A tryptophan, set in a loop with a glutamate close by on either side, was the most distinctive residue of the site. Around it lay a short stretch of helix, an arginine-bearing strand with its adjoining turn, and a glycine-rich loop. The target was an antitoxin SocA-like Panacea domain-containing protein from Caulobacterales, and the binder was a 94-residue minibinder made of two long helices. All the structures and binding effects described here were predicted by computation, and none was measured.

Target sequence: MSDTTVPLGPPYDARAVANLLLSAMEARRLTASNLPLQKLLYFAHGIMLTRHGVPLVDGYFEAWEYGPVHPLIYATFKAYGSGPITLPARRRDLRTGMETAFPAPVDDRVDAIIDQVVSHLGRQRPTRLVHISHAVGGPWDYIANQTGTRAGYGLRISDTVIKDRFHRHMVAVGNEDREDVRDESPPA

Starting binder: REELREELEEEMEELKEELRRVQREQLQDILAELEEEFDEVLPQLENPEERRRAREIYEEEVEEWEQEFEEIFESILEQIEEFFEEELEELEQQ

This is the structural model for those sequences.
Amino acid sequence: MSDTTVPLGPPYDARAVANLLLSAMEARRLTASNLPLQKLLYFAHGIMLTRHGVPLVDGYFEAWEYGPVHPLIYATFKAYGSGPITLPARRRDLRTGMETAFPAPVDDRVDAIIDQVVSHLGRQRPTRLVHISHAVGGPWDYIANQTGTRAGYGLRISDTVIKDRFHRHMVAVGNEDREDVRDESPPA
Amino acid sequence: REELREELEEEMEELKEELRRVQREQLQDILAELEEEFDEVLPQLENPEERRRAREIYEEEVEEWEQEFEEIFESILEQIEEFFEEELEELEQQ
Repeated sequence: MSDTTVPLGPPYDARAVANLLLSAMEARRLTASNLPLQKLLYFAHGIMLTRHGVPLVDGYFEAWEYGPVHPLIYATFKAYGSGPITLPARRRDLRTGMETAFPAPVDDRVDAIIDQVVSHLGRQRPTRLVHISHAVGGPWDYIANQTGTRAGYGLRISDTVIKDRFHRHMVAVGNEDREDVRDESPPA
Repeated sequence: REELREELEEEMEELKEELRRVQREQLQDILAELEEEFDEVLPQLENPEERRRAREIYEEEVEEWEQEFEEIFESILEQIEEFFEEELEELEQQ
């Protein structure tokens, strides 16, 4: 059988997309640690789902205490702790044992989404990103608080839940034109 | 009240079971992709030493992913247990 070295998607390998986010951050002279990277990946995934109807990355997001997390990506960059990530994700080549790069997705939709997310959120402080990801009625909030006052730690945030509730993040991710043409001017 | 305590402990155990299921599914997806890659690579290697080395690398990767996800699971378990300990303390102060 053929062509397992060509990146197939969407959905794409989450590590390949994480590398695109890191590269886009670096191009703007920004760095990311693991927690901010998780949020940027989550927001990019949600934009892909809502704008194009398909998942950006394979795997699943989970509702952790500090917002949505992709466990594969968390594990991939865990060694950096809370420090800046300085090297892209790599995988071990089964033929040689050497570390190799993940093929980058070739997809204009992905490029546009990565640029959007980094432009609007790439400079945000980690606590701000967590706050945005906790938006009331949003995907994380729905899963984490499904029993009222108790967080649903570690539970899956399905793509359906993300797609249905992502609208609670739209202003923060810069998705809509903020049309000031709507008449909202009357003073009280 | 002891009935409320038992209800909270049951909720905690149910949440732990669901967490275990979710983590196992995520790991299984990762390992399935790794196995697929291994199954595609192995027949392309004619040299028995290359095949043996590829299998060793594959098995090391499986063990590493299994260990990483176990550590993630245990970390989340600690958070769940801390949450329920706080709930139980609050209940007893009523």

In the starting model, the binder's first helix ran from the target's glycine-rich loop (Arg150 to Arg156), past Glu62 and Leu72, to the turn at Leu94 and Arg95. The second helix came back past the target's Arg92, Lys78 and the tryptophan, Trp64. Each variant was made from the best design so far, the template, and compared with it. Mutations always refer to the binder.

In the presence of Gln26→Asn + Val41→Thr, predicted binding appeared unaffected. Both positions lay on the first helix. Gln26 had hydrogen-bonded to the backbone of the target's Tyr60 and packed against Tyr60 and Pro71, whereas the shorter asparagine hydrogen-bonded to Glu62 and Arg156. Thr41 only grazed the target's Leu94 and Arg95, where valine had rested against Arg95. Elsewhere, the binder's Glu33 gained a salt bridge to the target's Arg15. Gains and losses may have cancelled, and the starting design remained the template.

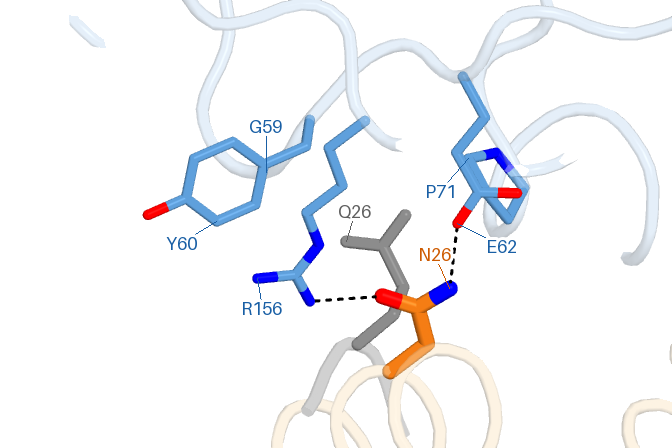
Gln26→Asn beside the target's Tyr60, Glu62, Pro71 and Arg156, with the old side chain in gray, the new one in orange and target residues in blue. Only one of the repeated predictions is pictured each time, with dashes for its possible hydrogen bonds; some don't hold up in repeat predictions, and the text doesn't count them.

Glu60→Asp + Phe69→Asp, on the second helix, was predicted to impair binding severely, leaving no reliable bound pose. Glu60 had formed a salt bridge with the target's Arg92, and Phe69 had lain against Pro71. Aspartate has less reach than glutamate, and in place of phenylalanine it would put a charge against a nonpolar ring. The latter seemed the harsher change, but the two were not separated, and neither was kept.

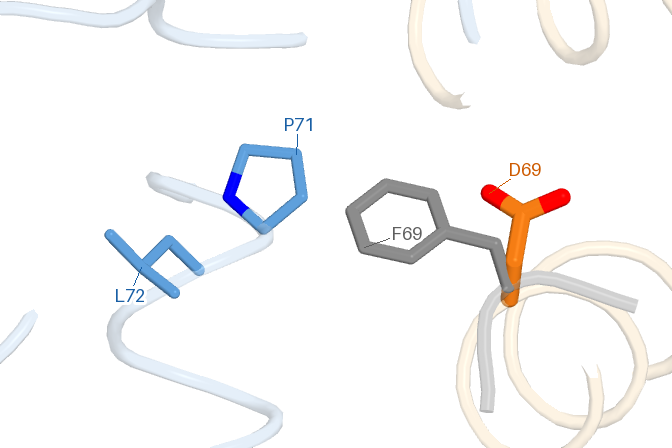
Phe69→Asp, shown with the target's Pro71 and Leu72.

There was reason to expect that Glu11→Lys + Phe84→Tyr made binding stronger. The contacts did little to explain this. Position 11, early in the first helix, had no steady contact with the target as either residue. Phe84, late in the second helix, had none either, and tyrosine merely brushed the target's Ala151. An effect on the very acidic binder's overall charge or on its helices was possible, though unproven. This variant became the template.

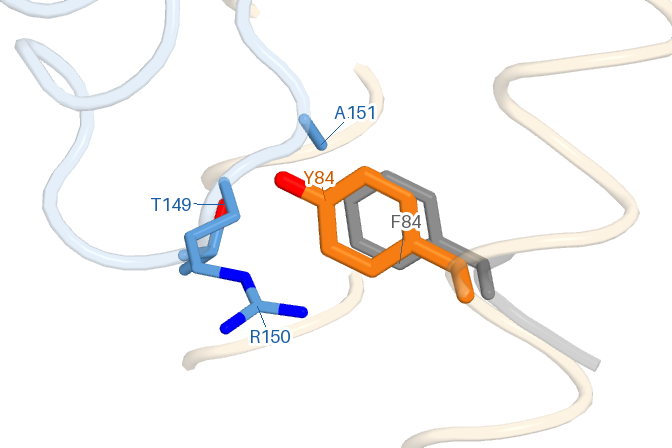
Phe84→Tyr, shown with the target's Thr149, Arg150 and Ala151.

Applied to the new template, Leu15→Ile + Glu64→Asp disfavored binding in the prediction. Leu15 had packed against Ala151 and Leu155 in the target's glycine-rich loop, and Glu64, on the second helix, had paired with the target's Arg92. Neither replacement held a steady contact. Isoleucine branches closer to the backbone than leucine, and aspartate is a carbon shorter than glutamate, so these conservative changes probably failed to reach their partners. Both were dropped.

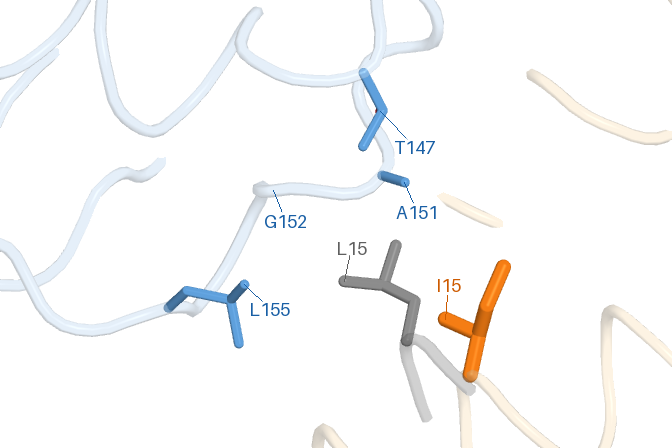
Leu15→Ile, shown with the target's Ala151, Gly152 and Leu155.

Per the model, Gln26→Glu + Phe38→Trp probably lowered affinity a great deal. Glu26 still packed against the target's Tyr60 and gained a salt bridge to Arg156, but it lost the backbone hydrogen bond and sat close to the like charge of Glu62. Trp38, further along the first helix, lay against the target's Leu94 as phenylalanine had. The binder's Leu15 and Ile76 also lost their packing on the target's Leu155 and Gly154, respectively. Charge repulsion was a plausible cause, though the bulkier ring could have contributed. The template stood.

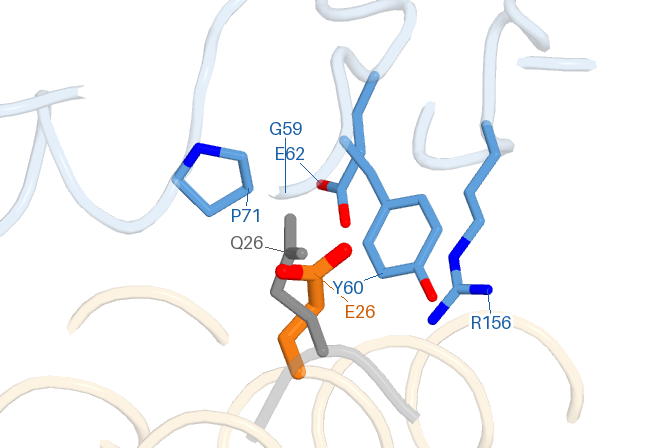
Gln26→Glu, shown with the target's Tyr60, Glu62, Pro71 and Arg156.

With Glu68→Phe + Gln79→His present, modelled binding appeared greatly diminished, and no trustworthy pose emerged. On the second helix, Glu68 had packed against the target's Ala75 and made a salt bridge with Lys78, while Gln79 had only skimmed Glu65 and Tyr153. Phenylalanine could not replace that charge pairing, which made position 68 the likelier culprit, without clearing the histidine. The pair was discarded.

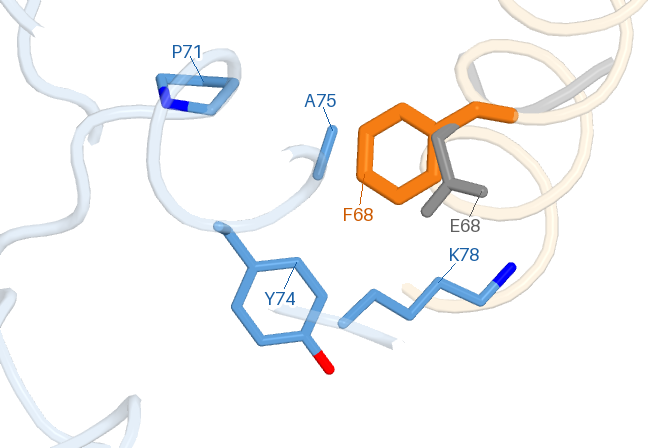
Glu68→Phe, shown with the target's Tyr74, Ala75 and Lys78.

Leu8→Gln + Phe83→Glu was worth a look, because it hardly moved predicted binding. Leu8, near the binder's N-terminus, had no steady contact, and glutamine just reached the target's Thr149. Phe83, on the second helix, had covered the target's Thr149, Arg150 and Ala151, of which glutamate retained only Ala151. Meanwhile the binder's Ile80 settled against Ala151, and its Glu87 packed against and hydrogen-bonded to Thr149. These neighbors may have made up for the missing ring. The template did not change.

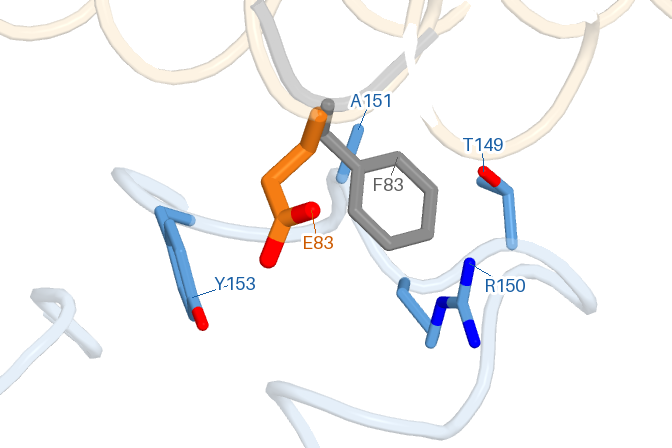
Phe83→Glu, shown with the target's Thr149, Arg150, Ala151 and Tyr153.

Glu37→Asp + Gln79→Phe was expected to make binding much weaker. Glu37, on the first helix, had packed against the target's Leu94, presumably through the nonpolar part of its side chain, and the shorter aspartate only grazed Leu94 and Ser2. Phe79 actually gained packing against the target's Tyr153. These modest contact changes did not account for so large a loss, and neither mutation was carried forward.

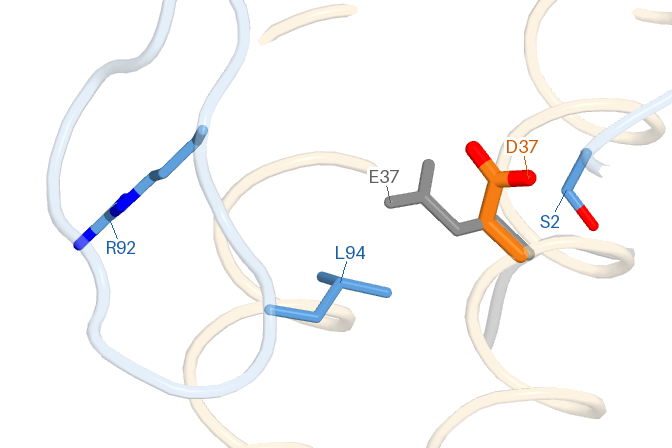
Glu37→Asp, shown with the target's Ser2, Arg92 and Leu94.

Introduced into the template, Val41→Gln + Ala54→Trp strongly disfavored binding in the model, which found no dependable pose. Val41 on the first helix had packed against the target's Arg95, and Ala54 on the second had lightly touched Leu94. Both replacements were larger, so crowding at this turn was a reasonable inference, and it fitted the earlier tolerance of the valine-sized threonine at 41. Both were left behind.

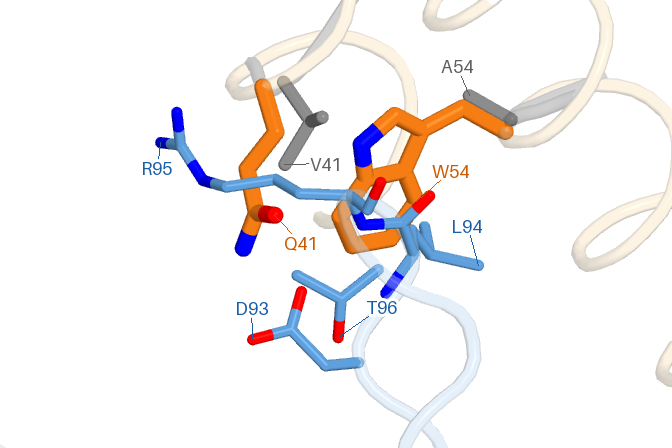
Val41→Gln + Ala54→Trp laid onto the template's pose, with the target's Asp93, Leu94, Arg95 and Thr96.

According to the model, Gln26→Asn + Ile76→Gln probably boosted affinity. Asn26 again exchanged its contacts with the target's Tyr60 and Pro71 for hydrogen bonds to Glu62 and Arg156; a neutral amide can donate to the acid and accept from the base. Ile76, on the second helix, had packed against the target's Trp64 and Gly154, whereas glutamine only brushed these, Glu62 and Tyr153. The binder's Gln79 and Phe83 gained packing on the target's Tyr153, and its Glu33 paired with Arg15, although its Leu15 lost Ala151. Asn26 had brought no net gain alongside Thr41, so the credit belonged to the combination, which became the template.

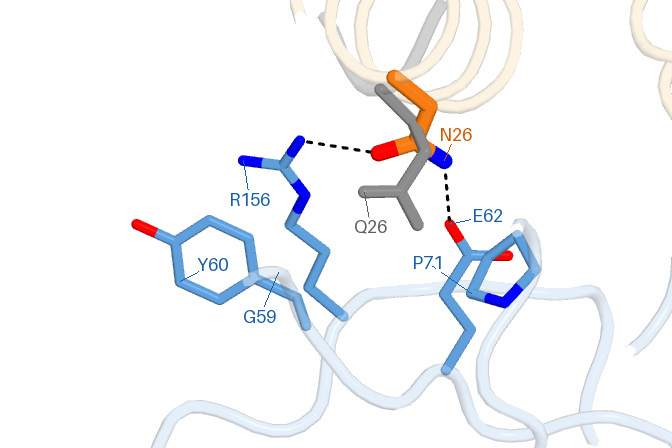
Gln26→Asn, shown with the target's Tyr60, Glu62, Pro71 and Arg156.

In the presence of Glu60→Leu + Glu61→Arg, computed binding appeared sharply reduced, with no credible pose. These adjacent second-helix residues had both engaged the target's Arg92, Glu60 by a salt bridge and Glu61 by packing. The variant removed both negative charges and set a positive one next to that arginine, which probably turned attraction into repulsion. It was not kept.

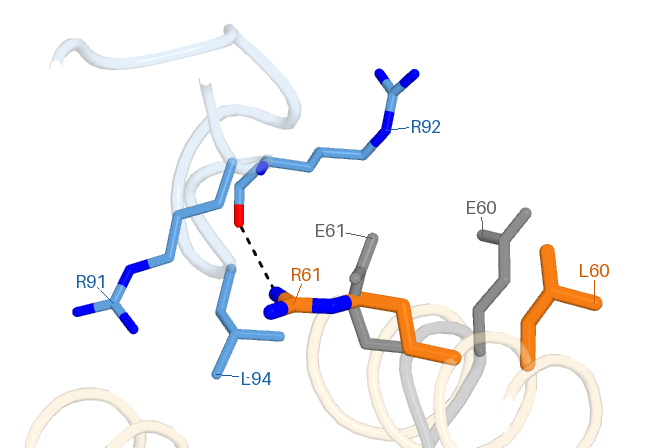
Glu60→Leu + Glu61→Arg, shown with the target's Arg91, Arg92 and Leu94.

Leu15→His + Val22→Ile, both on the first helix, improved predicted binding. In this template Leu15 had packed against the target's Tyr153 and Leu155. Histidine packed against Ala151 and Tyr153 and added a hydrogen bond to the Tyr153 backbone, something neither leucine nor isoleucine could offer. Ile22 kept valine's contact with the target's Arg156 and, with its extra carbon, also reached Leu155. The two seemed to share the loop between them, and together they entered the template.

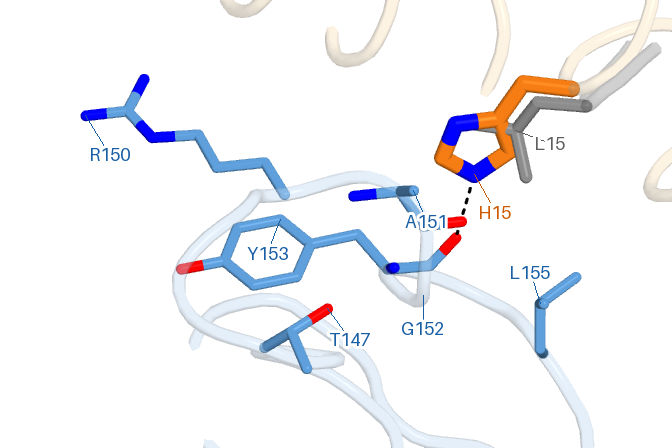
Leu15→His, shown with the target's Ala151, Gly152, Tyr153 and Leu155.

There was reason to expect that Glu18→Ala + Ile30→Val left binding neither stronger nor weaker. On the first helix, Glu18 had packed against the target's Leu155 and Ile30 against Leu72, and the smaller replacements kept only a glancing touch. Those contacts may have been dispensable because the binder's Ile22 and Trp65 covered the same leucines. The template was retained.

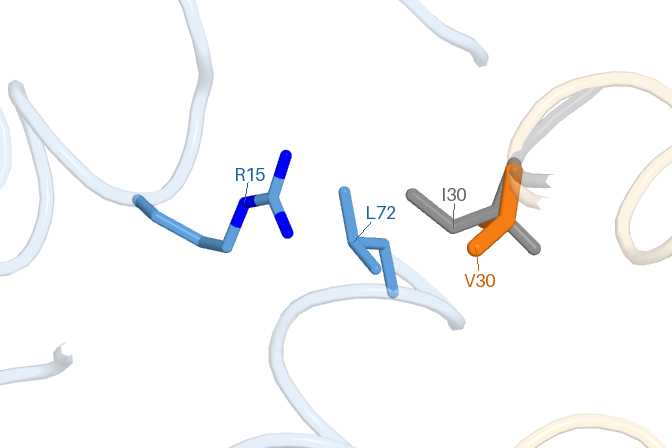
Ile30→Val, shown with the target's Arg15 and Leu72.

Applied to that template, Ile22→Ala + Asn26→Gln was predicted to disfavor binding heavily. Alanine gave up the packing on the target's Leu155 and Arg156 and only grazed Glu62. Gln26 left Glu62 and Arg156 to hydrogen-bond with the backbone of Tyr60 and Leu72 and pack against Pro71. The binder's His15 lost the target's Ala151, and its Gln23 lost a hydrogen bond to Glu62; new packing by the binder's Ile72 and Gln76 did not compensate. Since earlier templates had accommodated Gln26, the truncation at 22 was the stronger suspect, although it was not isolated. Both mutations were rejected.

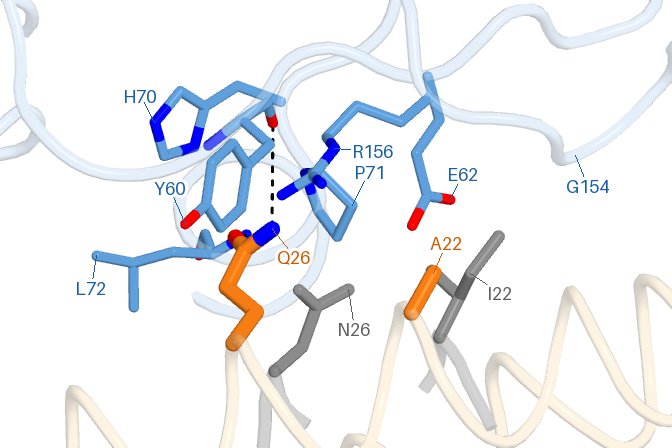
Ile22→Ala + Asn26→Gln, shown with the target's Tyr60, Glu62, Pro71, Leu72 and Arg156.

Per the model, Arg1→Ser + Glu87→Leu probably did not alter affinity. Neither the binder's N-terminal residue nor position 87, near the end of the second helix, held a steady contact before or after, which fitted the result. Neither change was adopted.

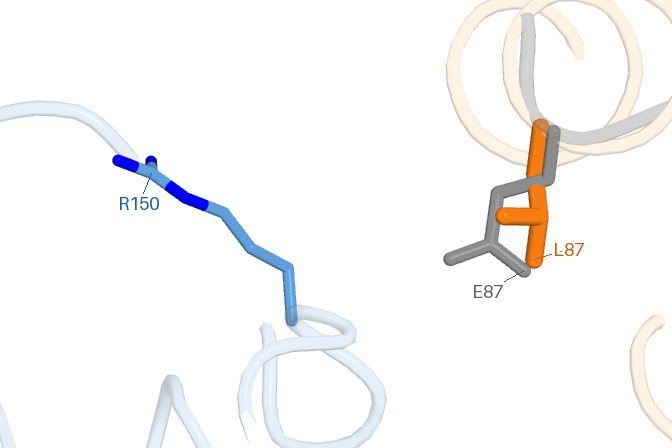
Glu87→Leu, shown with the target's Arg150.

The best design overall therefore carried Glu11→Lys + Leu15→His + Val22→Ile + Gln26→Asn + Ile76→Gln + Phe84→Tyr. It was predicted to bind far better than the starting design, with a confidently modelled interface.

Final binder: REELREELEEKMEEHKEELRRIQRENLQDILAELEEEFDEVLPQLENPEERRRAREIYEEEVEEWEQEFEEIFESQLEQIEEFYEEELEELEQQ

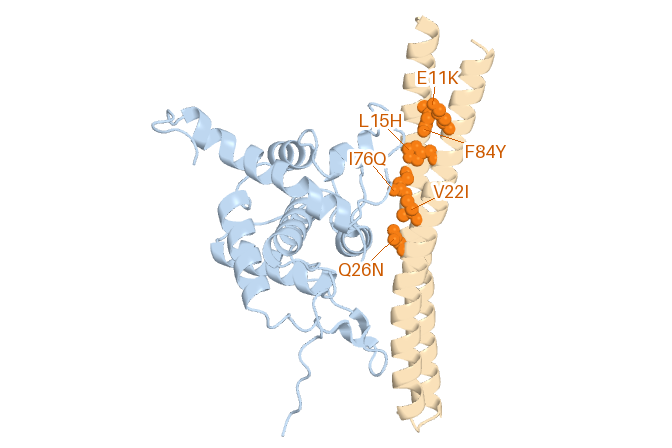
The final complex, with the target in pale blue, the binder in pale orange and the side chains that differ from the start as orange spheres.

With mutations always tested in pairs, preferences at single positions remained inferences. Along the target's glycine-rich loop, the predictions favored a side chain at binder position 15 that could both pack and hydrogen-bond, as histidine did, and a substantial aliphatic one at 22. Between the target's Glu62 and Arg156 they favored a short neutral amide at 26, in company with Gln76. On the target's helix, the favored designs kept Phe69 against Pro71, Trp65 against Leu72 and Glu68 paired with Lys78, while the binder's Ile72 covered Trp64. They also kept Glu60 and Glu61 at the target's Arg92, and Glu37, Phe38 and compact residues at 41 and 54 around Leu94 and Arg95.

The changes to avoid, judging by the predictions, were shortening or removing the glutamates that faced the target's Arg92, Lys78 and Leu94, placing an acid at binder position 26 or 69, putting isoleucine at 15 or alanine at 22, and adding bulk at the turn. Both variants with a ring at 79 also fared poorly. Binder positions 1, 8, 18, 30, 83 and 87 appeared to leave the most freedom.